# Mutating a nanobody against an archaeal HTH arsR-type protein

The target, an archaeal HTH arsR-type domain-containing protein: MNGQVEDVNTKRAYMYDVEAVKVFSLMYNLFGPSIEMKVIRALCVKGSCSLRGLAKSVDIHHTNLAKYIARMSELGIIEWEQVGRTKVIRISSEYAFLKRLFTR

The starting nanobody, numbered sequentially: QVQLVESGGGLVQAGGSLRLSCAASRRTDGINAMAWFRQAPGKEREFVAKILLIVGYATYGDSVKGRFTISRDNAEYLVYLQMDSLKPEDTAVYYCAATLPGRDSASPGGAAYWGQGTQVTVSS

Predicted complex (target, then binder):
């Protein structure tokens, strides 16, 4: 069974936006059911997120999440900037259309 | 500085095909997209196609949609542009470009690296 990423809203988004579904599926093929995919989904839903907030969303310690953020940033999937003491993370503009899967 | 090297240009009859290649002169960390642009004499540089390197997702300019295909070699920052059903209007110098994260890969202003260009001439 494949319930990890499926809910009614996710299936409806897939039916409405073929290009975003294709890219999300390609990312899933690359990363599998992984922290990276949880990060991508969380940022698509929330827009931007602090490192600690994102760590709570994907259920790992923020120091471990930082390794994923560094790699995903190098791959160009996400971007971050330091705002005071807070690292603010968002999905890269090249992939921002993926948000359509989660916001209609 | 990284250089992009295009190859595969030439003269072809209308209705024909060409395949362009673009290779980086050395490995570069951080490139997230590669694209083709073209420029005909007296015109501005026009977006042709781009590919997001990590996922292999391609998008196209309206004038080439359905006729051109961009693809990549997964291991080697190497991209191809397969050009089918060529028209005289496709005559131009074709440029490869590479984009760093945070830039618009479909805009010439977003490119961090440019190739020298390869001439494509389509005769009627």

All structures and binding effects here are computed predictions, not measurements.

## Variant 1

The binder is altered by aspartate 29 to serine, isoleucine 54 to arginine and tyrosine 57 to arginine. Its predicted grip is thereby greatly loosened, and the model cannot place it reliably.

In the parent sequence, the binder's Ile54 rests against target Leu30 and Leu75, while Tyr57 touches target Glu19 and Val23. Charged side chains may suit these partly greasy surfaces poorly, but the mutations' effects cannot be separated.

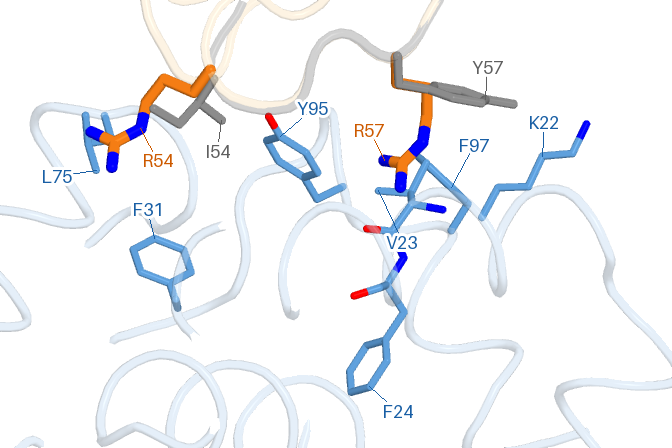
Arginines at binder positions 54 and 57, overlaid on the parent's pose near target Val23, Phe31 and Leu75, with old side chains gray, new ones orange and target residues blue. In every panel, a dashed line is a polar contact in that particular model; the description keeps to bonds found in a majority of the models.

## Variant 2

Adding aspartate 29 to serine, tyrosine 57 to arginine and alanine 111 to valine should make binding far weaker.

Again, no convincing pose emerges. The binder's Ala111 has no stable contact to lose, and Ile54 is intact, so suspicion falls on the two repeated mutations.

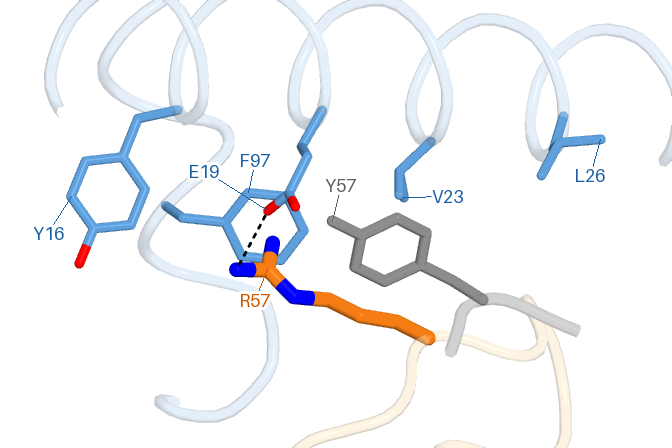
Binder tyrosine 57 to arginine, with target Glu19, Val23 and Leu26.

## Variant 3

Honestly, the tyrosine 57 to lysine mutant looks like a big step backward in the prediction.

This mutation alone leaves the binder without a dependable pose. Lysine could in principle pair with target Glu19, but tyrosine both hydrogen-bonds to it and covers target Val23. The ring seems to matter more than a complementary charge.

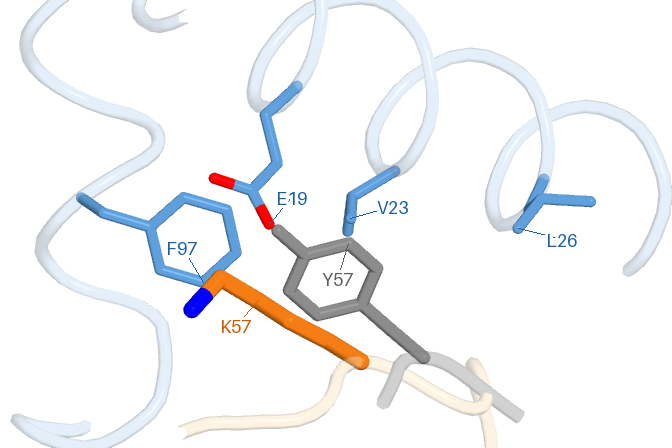
Binder tyrosine 57 to lysine, with target Glu19, Val23 and Phe97.

## Variant 4

The binder receives leucine 52 to methionine, glycine 102 to methionine and aspartate 104 to asparagine. Its modelled grip tightens, and this becomes the parent sequence.

In CDR2, Met52 adds target Val23 and Phe97 to leucine's contacts with Glu94 and Tyr95. In CDR3, Met102 lies against target Glu79 and Glu81 and gains a backbone hydrogen bond with Trp80. Asn104 also meets Trp80, and removes a negative charge that sat near target Glu94.

The pose shifts: the binder's Asn32 and Ala33 reach Glu94, while Tyr57 and Ser105 lose their hydrogen bonds to Glu19 and Glu94, respectively. Better packing and less repulsion are both plausible contributors.

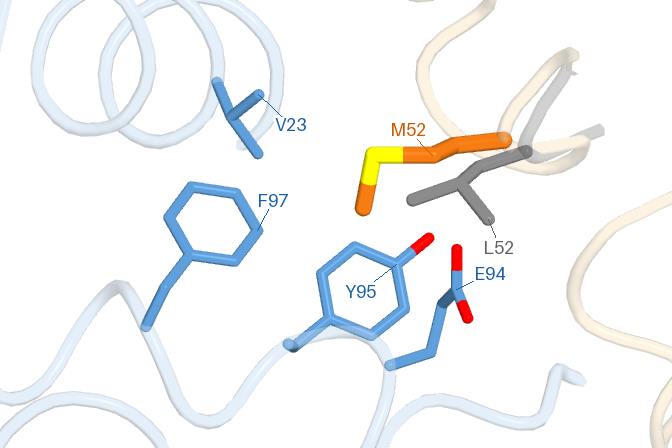
Binder leucine 52 to methionine, with target Val23, Glu94, Tyr95 and Phe97.

## Variant 5

Introducing aspartate 29 to serine, methionine 52 to leucine and threonine 99 to serine should make binding tighter. All three carry forward.

The binder's Ser29 replaces a like-charge encounter with target Glu74 with a hydrogen bond. Ser99 hydrogen-bonds to target Glu94, which threonine only grazed. Small neutral donors plausibly suit these acidic spots. The restored Leu52 keeps the contacts with target Val23, Tyr95 and Phe97, so those do not require methionine.

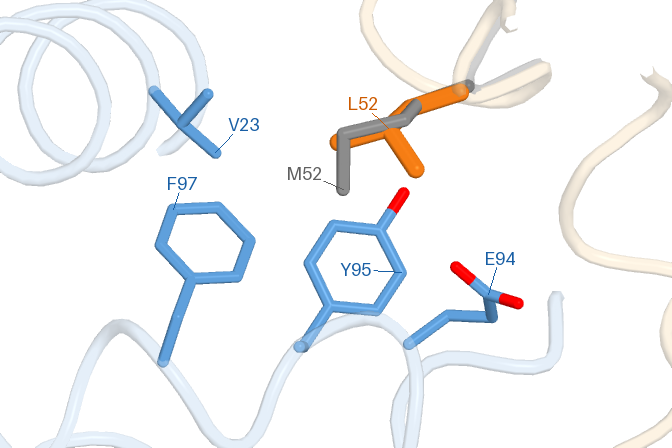
Binder methionine 52 to leucine, with target Val23, Tyr95 and Phe97.

## Variant 6

The mutant with serine 29 to histidine, glycine 30 to asparagine and serine 99 to aspartate looks, as modelled, like a major setback.

Both serine hydrogen bonds disappear. The binder's His29 merely leans on target Glu74, and Asn30 remains marginal. Asp99 puts a negative charge beside target Glu94, a likely penalty, though it is not tested alone.

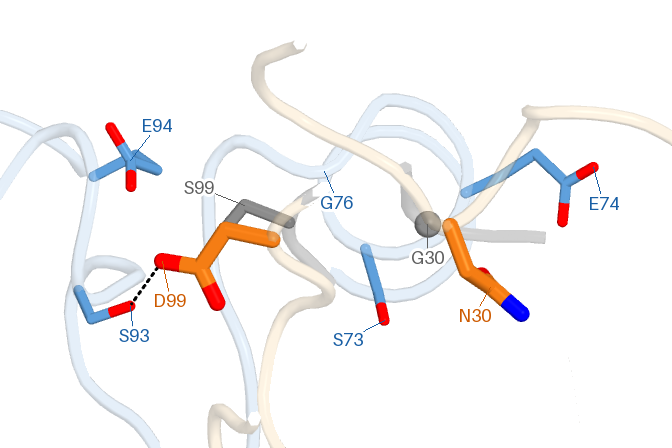
Binder glycine 30 to asparagine and serine 99 to aspartate, with target Glu74 and Glu94.

## Variant 7

The binder is altered by asparagine 32 to leucine, alanine 33 to serine and proline 101 to methionine. Its computed grip loosens sharply.

The binder's Asn32 hydrogen-bonds to target Ser92 and the backbone of Gly76, which leucine's side chain cannot do. Met101 gives up proline's contacts with those same residues and touches Ser73. A new hydrogen bond from binder Ser33 to target Glu94 apparently cannot compensate.

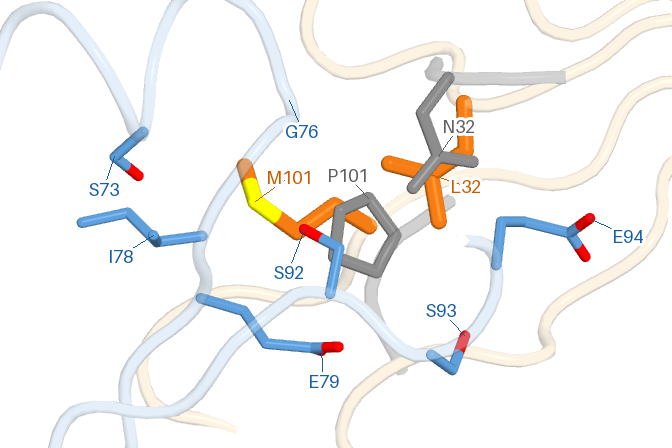
Binder asparagine 32 to leucine and proline 101 to methionine, with target Gly76, Glu79 and Ser92.

## Variant 8

Combining isoleucine 54 to threonine, proline 101 to leucine and methionine 102 to leucine should weaken binding greatly.

The model finds no trustworthy arrangement. Threonine offers target Leu75 less hydrophobic surface, and losing proline may relax CDR3 where it meets target Gly76, Glu79 and Ser92. Any of the three could be responsible.

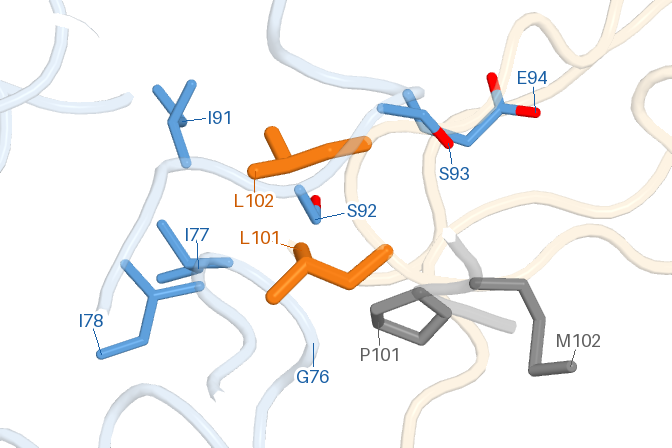
Leucines at binder positions 101 and 102, overlaid on the parent's pose near target Gly76, Ile78 and Ser92.

## Variant 9

Honestly, the leucine 52 to tyrosine mutant looks like a large predicted loss.

The binder's Leu52 nestles among target Val23, Tyr95 and Phe97, and with tyrosine the pose becomes uncertain. A site that accepts leucine and methionine may lack room for a rigid ring.

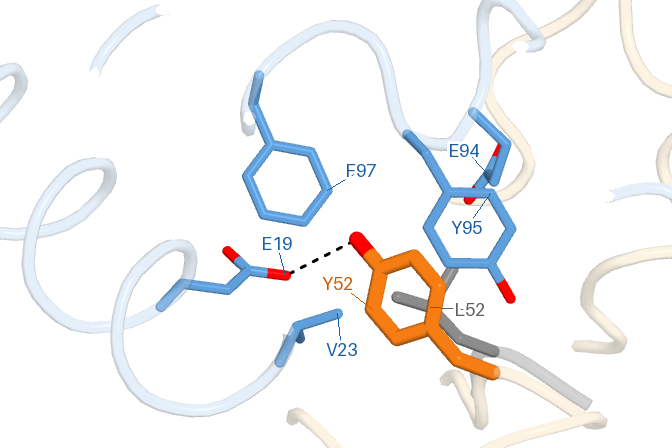
Binder leucine 52 to tyrosine, with target Val23, Tyr95 and Phe97.

## Variant 10

The binder takes on serine 29 to phenylalanine, leucine 52 to phenylalanine and isoleucine 54 to valine. Its expected grip is much looser, with no reliable pose.

This fits a dislike of rings at binder position 52. However, Phe29 also cannot hydrogen-bond to target Glu74, and Val54 has less reach toward target Leu75.

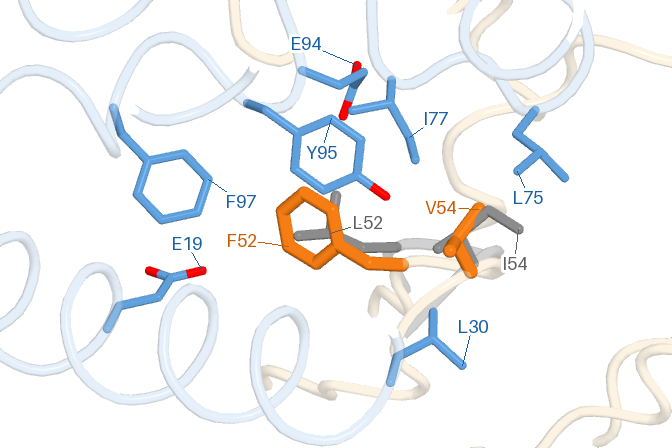
Binder leucine 52 to phenylalanine and isoleucine 54 to valine, with target Leu75, Tyr95 and Phe97.

## Variant 11

Adding proline 101 to isoleucine should make binding weaker.

The binder's Ile101 keeps target Gly76 and Glu79 but trades Ser92 for Ser73. Methionine also loses Ser92, suggesting that proline's compact ring fits this spot better or holds the loop in shape.

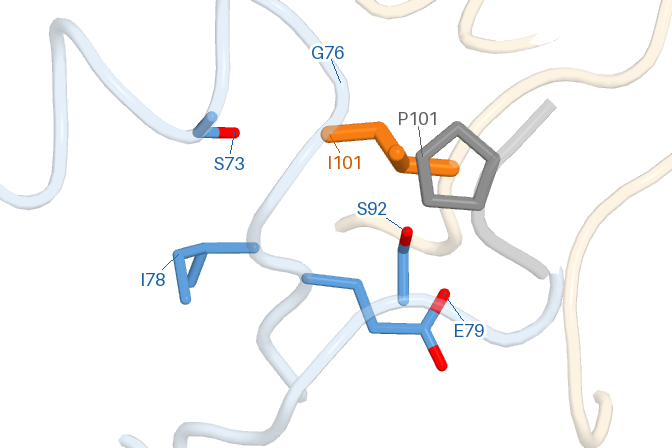
Binder proline 101 to isoleucine, with target Ser73, Gly76, Glu79 and Ser92.

## Variant 12

The mutant combining tyrosine 57 to arginine, serine 99 to histidine and proline 101 to alanine looks like a long step backward computationally.

No clear pose survives. The binder's Tyr57, which in the current parent lies along target Glu19, Lys22, Val23 and Leu26, is gone. So are the serine that bonds to target Glu94 and the proline, leaving several candidate causes.

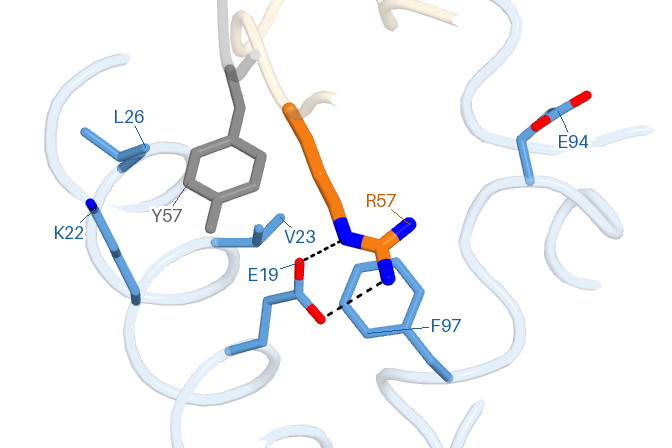
Binder tyrosine 57 to arginine, with target Glu19, Lys22, Val23 and Leu26.

## Variant 13

The binder is altered by tyrosine 57 to valine. Its predicted grip is thereby drastically loosened.

The model cannot settle on a placement, so hydrophobicity alone seems insufficient here. Valine is probably too short to span the target helix from Glu19 to Leu26 as a broad ring does.

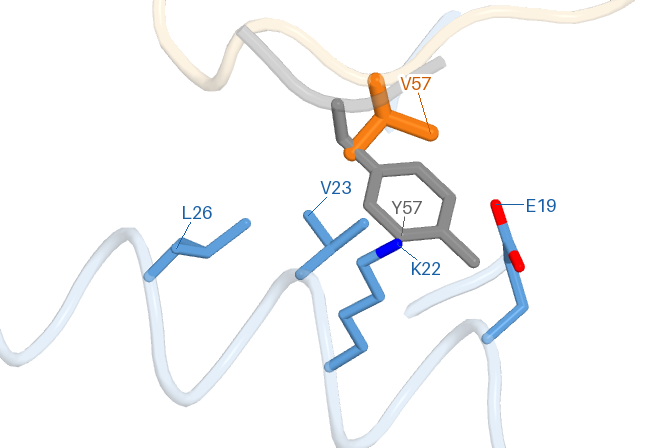
Binder tyrosine 57 to valine, with target Glu19, Lys22, Val23 and Leu26.

## Variant 14

Introducing glycine 30 to lysine should weaken binding.

The binder's Lys30 only brushes target Glu74 and Gly76, forming no salt bridge. Elsewhere, binder Ile54 gains target Ile77 while Pro101 loses Ser92. The contacts offer no clear explanation, though glycine's flexibility may help CDR1.

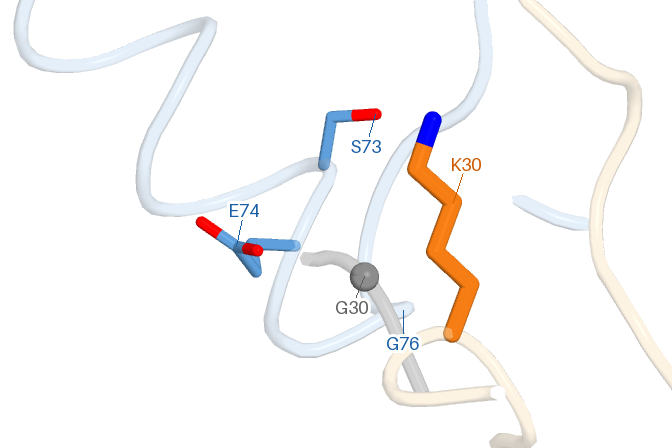
Binder glycine 30 to lysine, with target Ser73, Glu74 and Gly76.

## Variant 15

Honestly, the isoleucine 54 to leucine mutant looks like an improvement in the prediction. It becomes the parent sequence.

In the previous parent, the binder's Ile54 rests only on target Leu75. Leu54 reaches Leu30, Phe31 and Ile77 as well. The two side chains are the same size, but leucine branches farther from the backbone, which seems to fill this hydrophobic patch better.

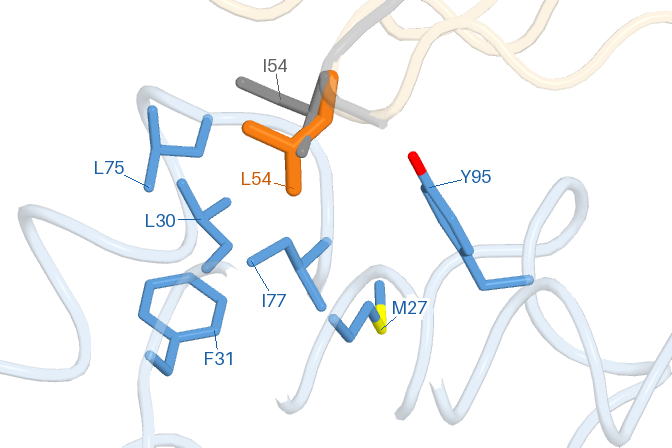
Binder isoleucine 54 to leucine, with target Leu30, Phe31, Leu75 and Ile77.

## Variant 16

The binder receives glycine 30 to leucine, tyrosine 57 to histidine and serine 105 to tryptophan. Its modelled grip loosens.

The binder's Leu30 touches target Glu74 but loses the backbone hydrogen bond glycine makes there in this parent. His57 hydrogen-bonds to target Glu19 and keeps Val23, yet releases Lys22 and Leu26. Trp105 finds no lasting partner. Histidine is the only replacement tried at 57 that retains a pose, consistent with a preference for rings.

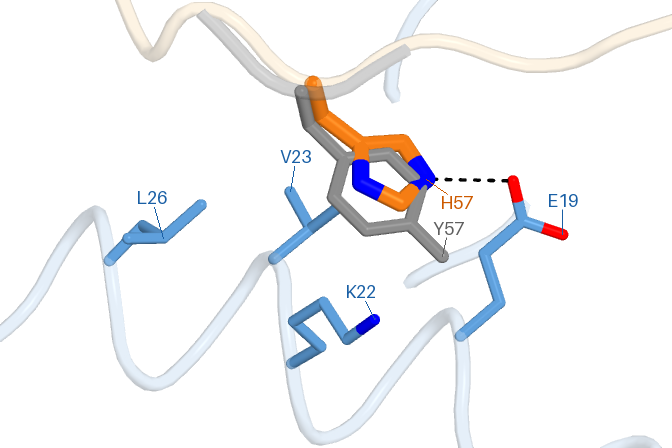
Binder tyrosine 57 to histidine, with target Glu19, Lys22, Val23 and Leu26.

## Variant 17

Adding leucine 52 to threonine should make binding far weaker.

The binder no longer docks convincingly. Short, polar threonine probably underfills the space between target Val23, Tyr95 and Phe97, where rings also fare badly.

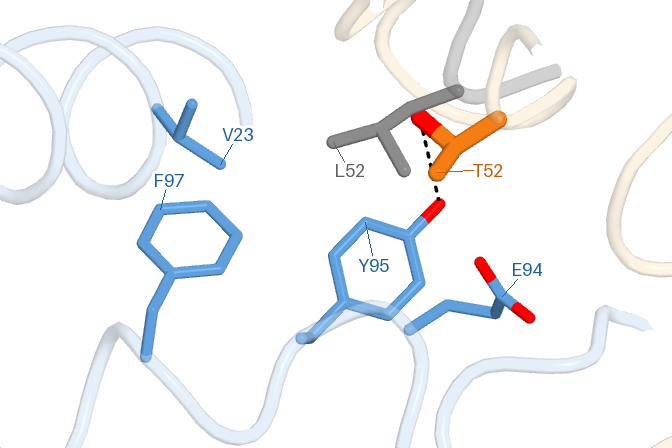
Binder leucine 52 to threonine, with target Val23, Tyr95 and Phe97.

## What this target wants

The best design is variant 15, with a confidently modelled interface and far better predicted binding than the start. It carries aspartate 29 to serine, isoleucine 54 to leucine, threonine 99 to serine, glycine 102 to methionine and aspartate 104 to asparagine.

Its sequence: QVQLVESGGGLVQAGGSLRLSCAASRRTSGINAMAWFRQAPGKEREFVAKILLLVGYATYGDSVKGRFTISRDNAEYLVYLQMDSLKPEDTAVYYCAASLPMRNSASPGGAAYWGQGTQVTVSS

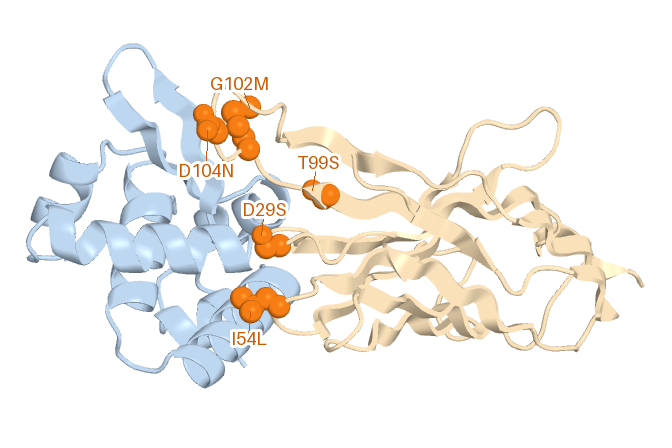
The final complex, with the target pale blue, the binder pale orange and side chains that differ from the start as orange spheres.

The predictions favor a CDR2 shaped to the target's hydrophobic surface. That means a medium aliphatic side chain at binder position 52 against Val23, Tyr95 and Phe97, leucine at 54 against Leu30, Phe31, Leu75 and Ile77, and tyrosine at 57 along the Glu19 helix. The binder's Val55, never varied, covers target Leu26 and Met27.

Around target Glu74 and Glu94, the favored designs use small hydrogen-bond donors, binder Ser29 and Ser99, alongside untested salt bridges from Arg103 and Lys50. They keep binder Gly30, Asn32 and Pro101 near target Gly76, and place Met102 and Asn104 at target Trp80. Several of these preferences rest only on combined mutations.

The predictions argue against acidic residues facing those glutamates, rings or threonine at binder position 52, lysine or valine at 57, and replacing Gly30 or Pro101.